Nanobody design against a DUF5751 domain-containing protein

An arginine in a loop near the start of the chain marks this site on the DUF5751 domain-containing protein of Metallosphaera hakonensis, with aromatic loop residues and a helical surface nearby. All structures and binding outcomes here came from computation, and nothing was measured.

Target: MESLIVSANRIDRLILEQIKEELESTGISTITMTEIIHISLFAYNWSKNAFNASFIMEKLTNKLSNFPVSMIIVLFSPTMEYNGYYPECIKRDNIVLFSLGNIRKRYDGLNFIDEVRDRILDYTKKGDVCSNFP

Starting nanobody: EVQLVESGGGTVQPGGSLRLSCEVSGTNFDIDEMGWDRQAPGKQRELVATITSGGDTDYADSVKGRFAISRDKDKNTVYLEMNNLKPEDTAVYYCDVFYWTLSSRRFGHSWGQGTQVTVSS

A model of the two together, with the target as the first chain:
């Protein structure tokens, strides 16, 4: 079963490749796609100092809802805000959106890529670590 | 480490023009996208114009056809040309930069202290 790793714009290419390598070292087969979705600055919420996660998720759903894969993991480097808080990830159906900026608020050091990998693995096994987007 | 300095604000009569400039300085970054936002007294900040690193522009509806954003390709400088100014355009204008740090590969966002634009008769 293949997992699709998708970047929205605004993710560093080298970070994306490192996360992909970490996931593959655990036996997960991945497909990488980049720059599929343009997130304009008009999605930025000035009062929250973050991008609007609901706007991002709606664009992702519209673009990716018919992709023939079991799971779509989207990495987004900036911070994102959802309903008044800053979740590390939100999900809808088989699409999971991770904010690296929100993860960095808790875990910003030499092991950051390991921390991202572990969060993705936790989601694939448990499914309840991300906020649900209806 | 990324610093922005806005300039070019001032007072003009309705129908007048102003050109704002923003110099972005610092080391070890690549610019992702730049823009201008503004805040009028008692109102929320609103995005006015954006320009991508590839030169694509976008505008708020309230300024389309009157404002033009541009950048100097040889410098990290962005401009906002404001024409046919109206009293509603009175605000503090802030320059925004979204960037990538080269050494840590982090996505960052910074803005300056702002420059005042006043349109009054």
């Amino acid at each position: 079963m293949e997992s699709l790793i998708v970047s929205a714009n605004r993710i560093d290419r080298l970070i994306l490749e490192q996360i992909k390598e970490e996931l593959e070292s655990t036996g997960i087969s991945t497909i990488t796609m980049t720059e599929i979705i343009h997130i304009s600055l008009f999605a930025y919420n000035w009062s929250k100092n973050a991008f609007n996660a609901s706007f991002i998720m709606e664009k992702l759903t519209n673009k990716l809802s018919n992709f023939p894969v079991s799971m779509i993991i989207v990495l987004f480097s900036p911070t994102m805000e959802y309903n008044g808080y800053y979740p590390e990830c939100i999900k809808r159906d088989n699409i999971v959106l991770f904010s690296l900026g929100n993860i960095r608020k808790r875990y910003d050091g030499l092991n950051f890529i390991d921390e991202v990998r572990d969060r993705i693995l936790d989601y694939t096994k448990k499914g309840d670590v991300c906020s649900n987007f209806p | 480490e990324v610093q922005l300095v806005e300039s070019g604000g001032g007072t003009v009569q309705p129908g007048g023009s102003l050109r704002l400039s923003c110099e972005v300085s610092g080391t070890n970054f690549d610019i992702d996208e730049m823009g201008w936002d503004r805040q009028a007294p008692g109102k929320q900040r609103e995005l006015v114009a954006t320009i991508t690193s590839g030169g694509d522009t976008d505008y708020a509806d309230s300024v389309k056809g009157r404002f033009a954003i541009s950048r100097d390709k040889d410098k990290n400088t962005v401009y906002l040309e404001m024409n046919n100014l109206k009293p509603e355009d009175t605000a503090v204008y802030y320059c925004d930069v979204f960037y990538w740090t080269l050494s840590s590969r982090r996505f960052g966002h910074s803005w300056g202290q702002g420059t005042q634009v006043t349109v009054s008769s």

Residues are numbered sequentially along each chain, not by an antibody scheme. At the start, nanobody D32 and E33 in CDR1 paired with that arginine, R10. CDR2 and the framework covered target L41, F42 and W46, while CDR3 stretched from target Y44 to R104. Each design mutated the working design, the best so far, and was compared with it.

The first design, R105Y+H109Y in CDR3, was predicted to bind more weakly. R105 had formed a salt bridge with target D12 and touched L14, while H109 had hydrogen-bonded to target Y44 and rested on W46. Tyrosine cannot replace that charge and is larger than histidine, but no reliable pose emerged to show which mattered.

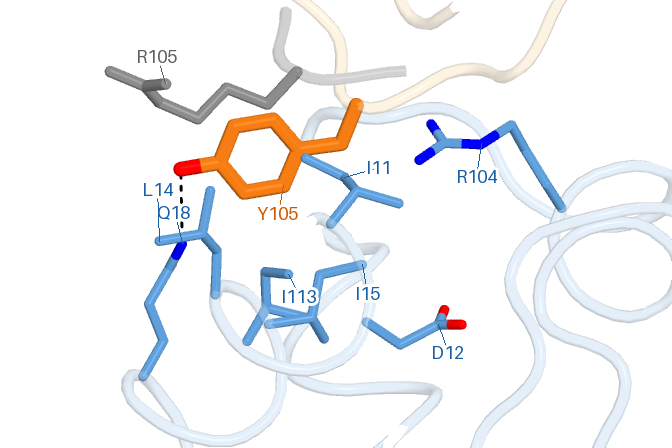
R105Y near target D12 and L14, with the old side chain gray, the new one orange and target residues blue. Only one of the repeated predictions is pictured each time, with dashes for its possible hydrogen bonds; the discussion ignores those that don't recur across predictions.

F107K in CDR3 had a large negative predicted effect. The phenylalanine had lain against target R10 and P78, and the variant could not be placed with confidence. A positive charge beside the arginine was probably unwelcome.

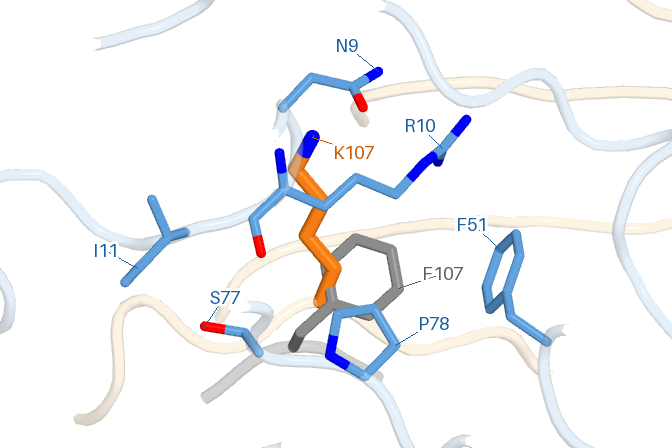
F107K laid onto the earlier pose, near target R10 and P78.

With D32P, the nanobody was predicted to bind more weakly, and its position became uncertain. Proline removed the aspartate's salt bridge to target R10 and may also have constrained the CDR1 backbone.

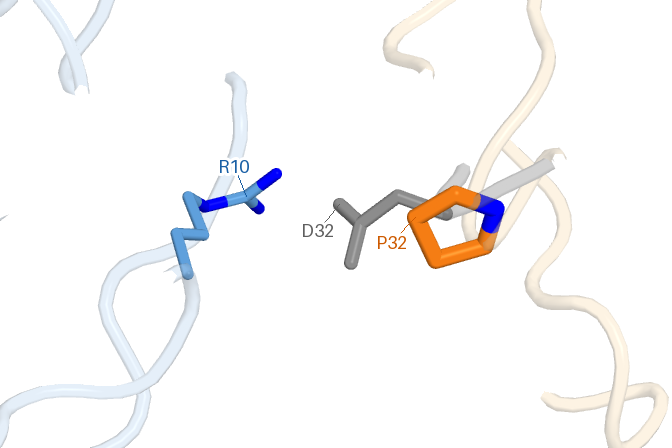
D32P laid onto the earlier pose, beside target R10.

For E33N+F107G, the predicted effect was negative. Asparagine gave up the charge with which E33 had held target R10 while lying against L41, and glycine left no side chain to cover R10 and P78. Either loss could explain the poorly defined complex.

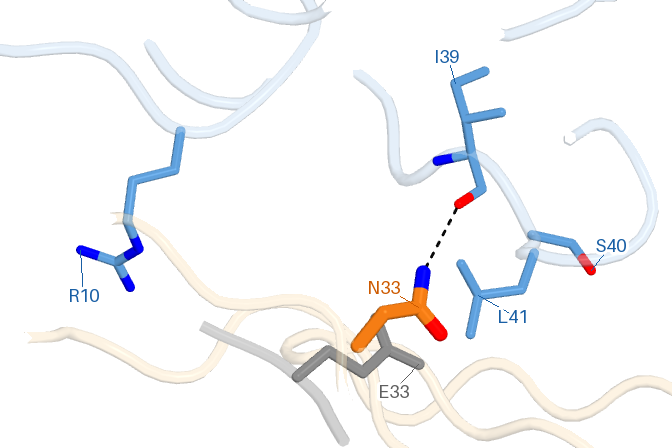
E33N with target R10, S40 and L41.

D30R+W100Y was predicted to bind more weakly. D30 in CDR1 had made no consistent contact, whereas W100 in CDR3 had covered target R10, I11 and S77. No dependable pose resulted, so the smaller ring could not be judged apart from the added positive charge.

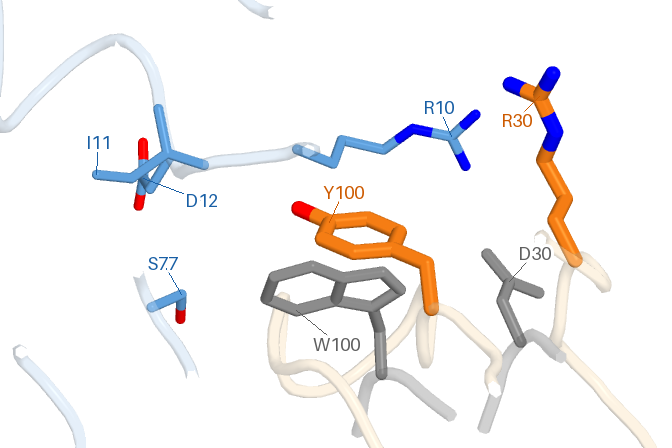
W100Y and D30R, with target R10, I11 and S77.

T50I in CDR2 had a negative predicted effect. The threonine had touched target L41, seemingly a good partner for isoleucine, yet the binding arrangement became unclear. The contacts did not explain this.

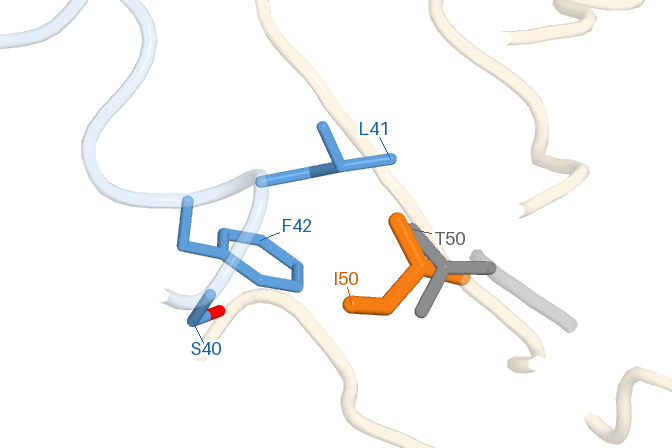
T50I beside target L41 and F42.

W100Y+F107P was predicted to bind more tightly and became the working design. Both side chains touched less than before: Y100 kept only target R10, and P107 only P78. Elsewhere, nanobody D30 gained a salt bridge to R10, and D32 and E33 gained hydrogen bonds to target H38 and S40, respectively. Nanobody F98 left target Y44, and R105 lost its salt bridge to D12. Smaller CDR3 residues may have let CDR1 settle closer, though neither mutation could be credited alone. Since W100Y was tolerated here, D30R became the likelier cause of the earlier setback.

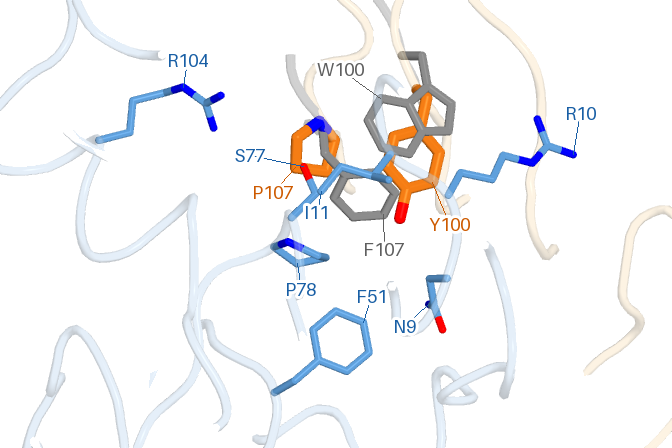
W100Y and F107P near target R10, S77 and P78.

The predicted effect of D30E+R106W was positive, and both mutations were carried forward. E30 kept the salt bridge to target R10. In CDR3, R106 had paired with target D108 but sat close to the like charge of R104. Tryptophan instead spread across target I15, S77, L100, R104 and F112, plausibly replacing repulsion with hydrophobic burial. Nanobody E33 gained a hydrogen bond to target H38, and Y100 one to the R10 backbone, while D32 lost its bonds to R10 and H38, and S53 its bond to R10.

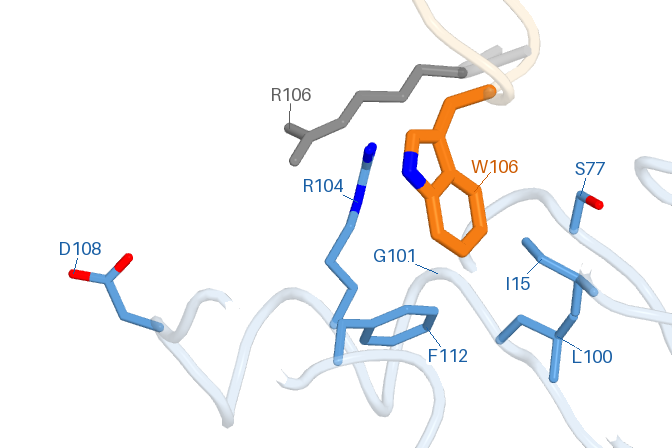
R106W among target I15, L100, R104 and F112.

T52S+Y100V was predicted to bind far more weakly, with no trustworthy pose. T52 in CDR2 had leaned on target H38, and Y100 had both covered R10 and bonded to its backbone. Valine lacks tyrosine's reach and hydroxyl, making it the more obvious suspect, though serine's missing methyl group may have contributed.

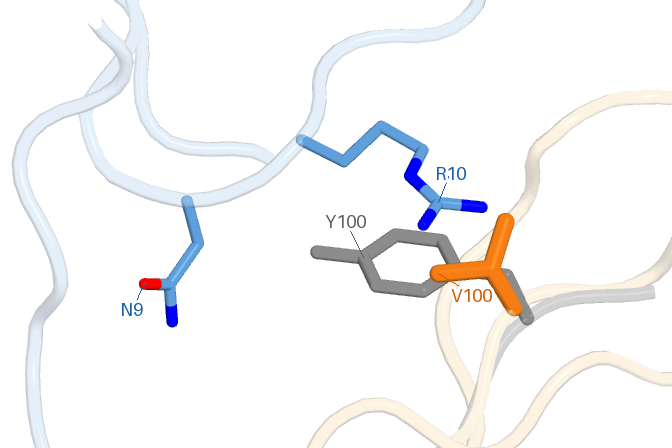
Y100V laid onto the earlier pose, near target N9 and R10.

W106T+P107F had a strongly negative predicted effect. Threonine retained only target R104 from the broad surface under the tryptophan. The restored phenylalanine added R10 to the S77 and P78 contacts of proline, while nanobody H109 lost target L41. Uncovering the hydrophobic patch probably outweighed anything the ring added.

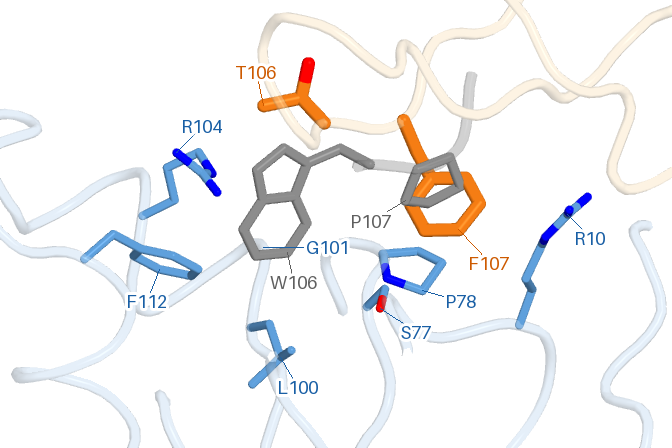
W106T and P107F, with target R10, P78, L100 and F112.

For T50E+F98S, the predicted effect was large and negative, and the pose was unresolved. T50 had by then been resting on target F42, and F98 in CDR3 on L41, F51 and P78. Both a carboxylate and a small serine seemed poor matches for these nonpolar partners, and their effects could not be separated.

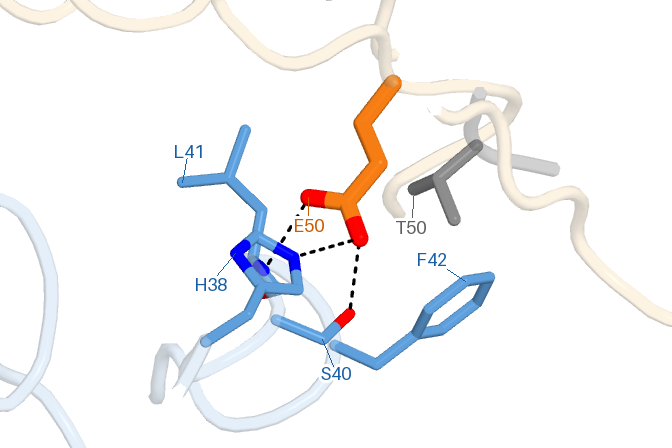
T50E near target S40, L41 and F42.

The reversion W106R was predicted to bind much more weakly. Arginine recovered the salt bridge to target D108, but again approached the positive R104 and abandoned I15, S77, L100 and F112. This single mutation isolated the tryptophan's value, suggesting that covering the patch was worth more than the ion pair.

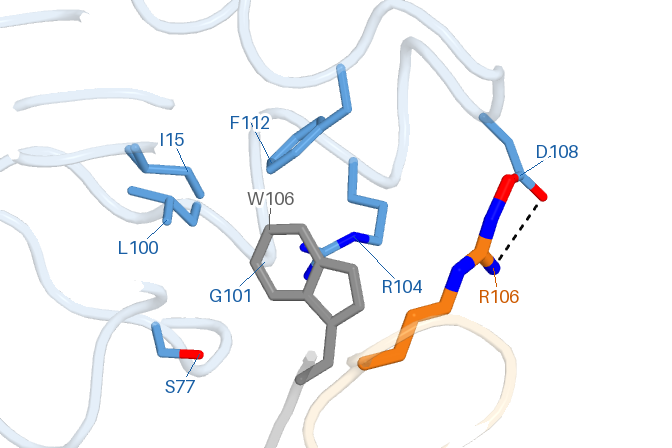
W106R near target L100, R104, D108 and F112.

D32R had a large negative predicted effect. The aspartate had only grazed target H38, so little direct contact was at stake, yet no convincing pose remained. Repulsion from nearby target R10 was a plausible cause.

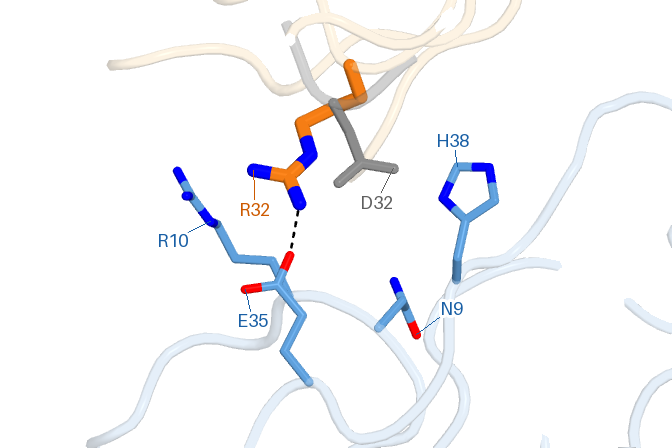
D32R near target R10 and H38.

R105I+H109W was predicted to bind far more weakly. Isoleucine touched target D12 and F112 but could not keep the salt bridge that R105 had regained with D12. W109 met the same target L41, Y44 and W46 as histidine. Nanobody W106 added target G101, but E33 lost S40 and D96 lost W46. The missing charge, crowding by the larger ring, or both may have been responsible.

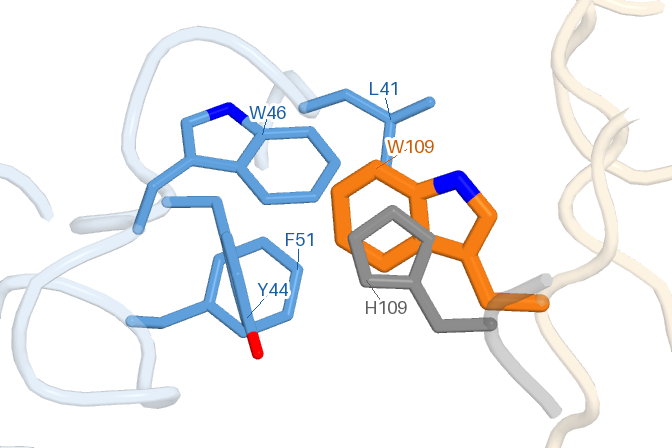
H109W against target L41, Y44 and W46.

With F98Y, the nanobody was predicted to bind more tightly, and this became the working design. The ring kept target L41, F51 and P78 and now also reached N9. The added hydroxyl probably suited the polar edge of this hydrophobic spot, although no new hydrogen bond appeared.

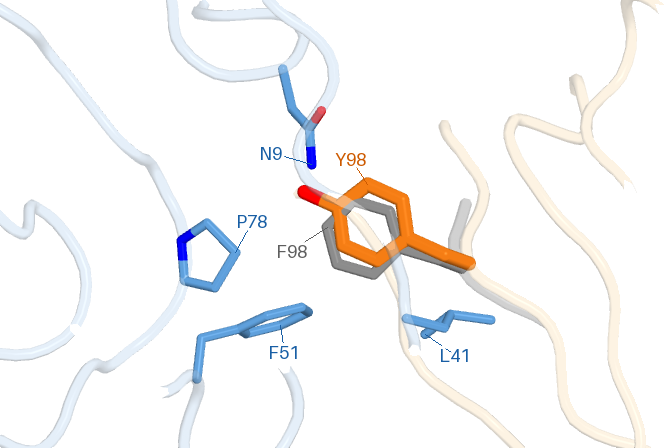
F98Y among target N9, L41, F51 and P78.

Y100W+H109R left predicted binding essentially unchanged and was not kept. W100 extended over target I11, D12 and S77 as well as R10 but lacked the backbone hydrogen bond, while R109 held target L41 and Y44 and missed W46. Nanobody D32 regained R10 and T50 regained L41, whereas E33 lost its packing on H38 and its bond to S40, and Y98 lost F51. Gains and losses apparently cancelled.

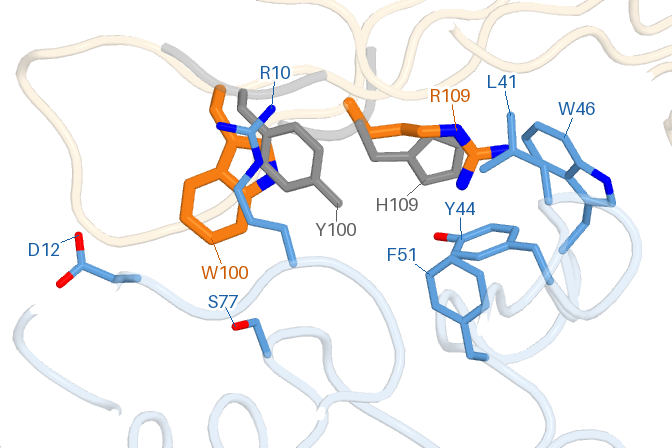
Y100W and H109R, with target R10, D12, Y44 and W46.

The predicted effect of Y59L+H109R was negative. Position 59 in CDR2 only brushed target F42 with either side chain. R109 again missed target W46, although framework L47 picked it up. Losing the histidine's ring contact may have cost something, but a structural role for Y59 could not be excluded.

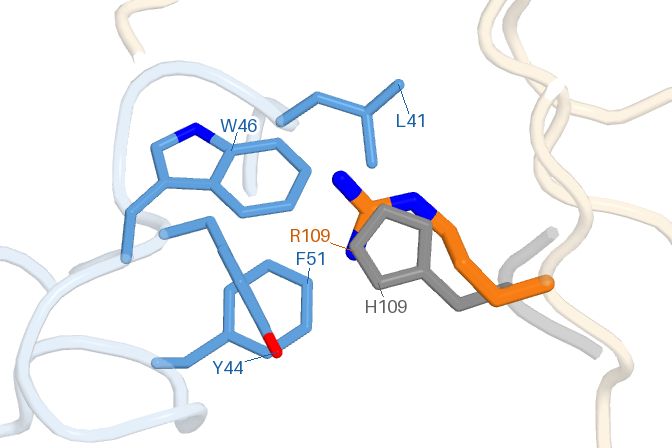
H109R near target L41, Y44 and W46.

D58E in CDR2 was predicted to bind more weakly. The longer acid stayed on target F42 and added a hydrogen bond to S40. Nanobody L47 gained target W46 and T50 gained L41, while only the T52 contact with H38 disappeared. These contacts did not account for the outcome, a reminder that an extra hydrogen bond need not help.

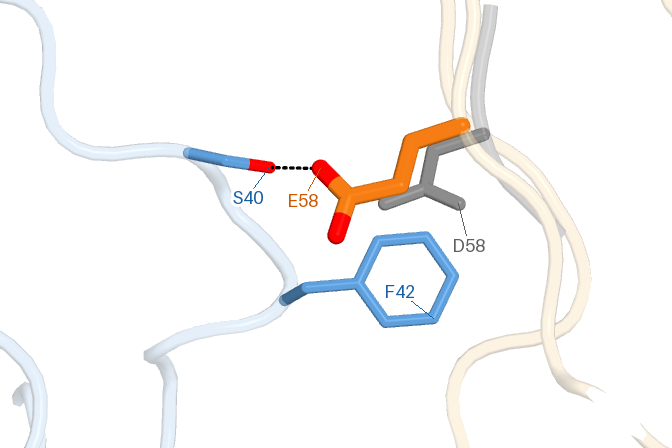
D58E beside target S40 and F42.

The best design overall was the one that introduced F98Y, carrying D30E+F98Y+W100Y+R106W+F107P relative to the start. It had a confidently modelled interface and was predicted to bind far more tightly than the starting nanobody.

Final nanobody: EVQLVESGGGTVQPGGSLRLSCEVSGTNFEIDEMGWDRQAPGKQRELVATITSGGDTDYADSVKGRFAISRDKDKNTVYLEMNNLKPEDTAVYYCDVYYYTLSSRWPGHSWGQGTQVTVSS

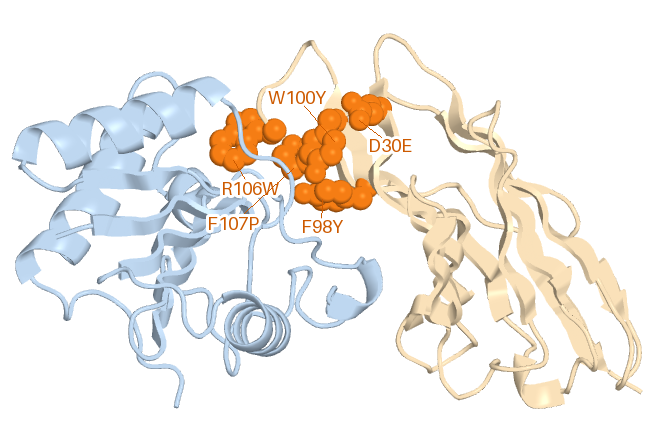
The final complex, with the target pale blue, the nanobody pale orange and the mutated side chains as orange spheres.

The predictions favored aromatic residues in CDR3: tryptophan at 106 over target L100, R104 and F112, tyrosine at 98 against target N9, L41, F51 and P78, and tyrosine or perhaps tryptophan at 100 on target R10. Proline at 107 suited target S77 and P78, at least alongside Y100. They also favored an acidic CDR1, with E30 pairing with target R10, E33 bonding to H38 and S40, and D32 retained. The best design kept R105 near target D12, H109 against target Y44 and W46, and the short T50 and D58 on target F42, while framework D37, R45 and W111 contacted W46 and L47 covered L41 and F42. The predictions argued against positive charge near target R10 or R104, against longer side chains at nanobody 50 and 58, and, on the evidence of paired mutations, against small residues at 98, 100 and 106.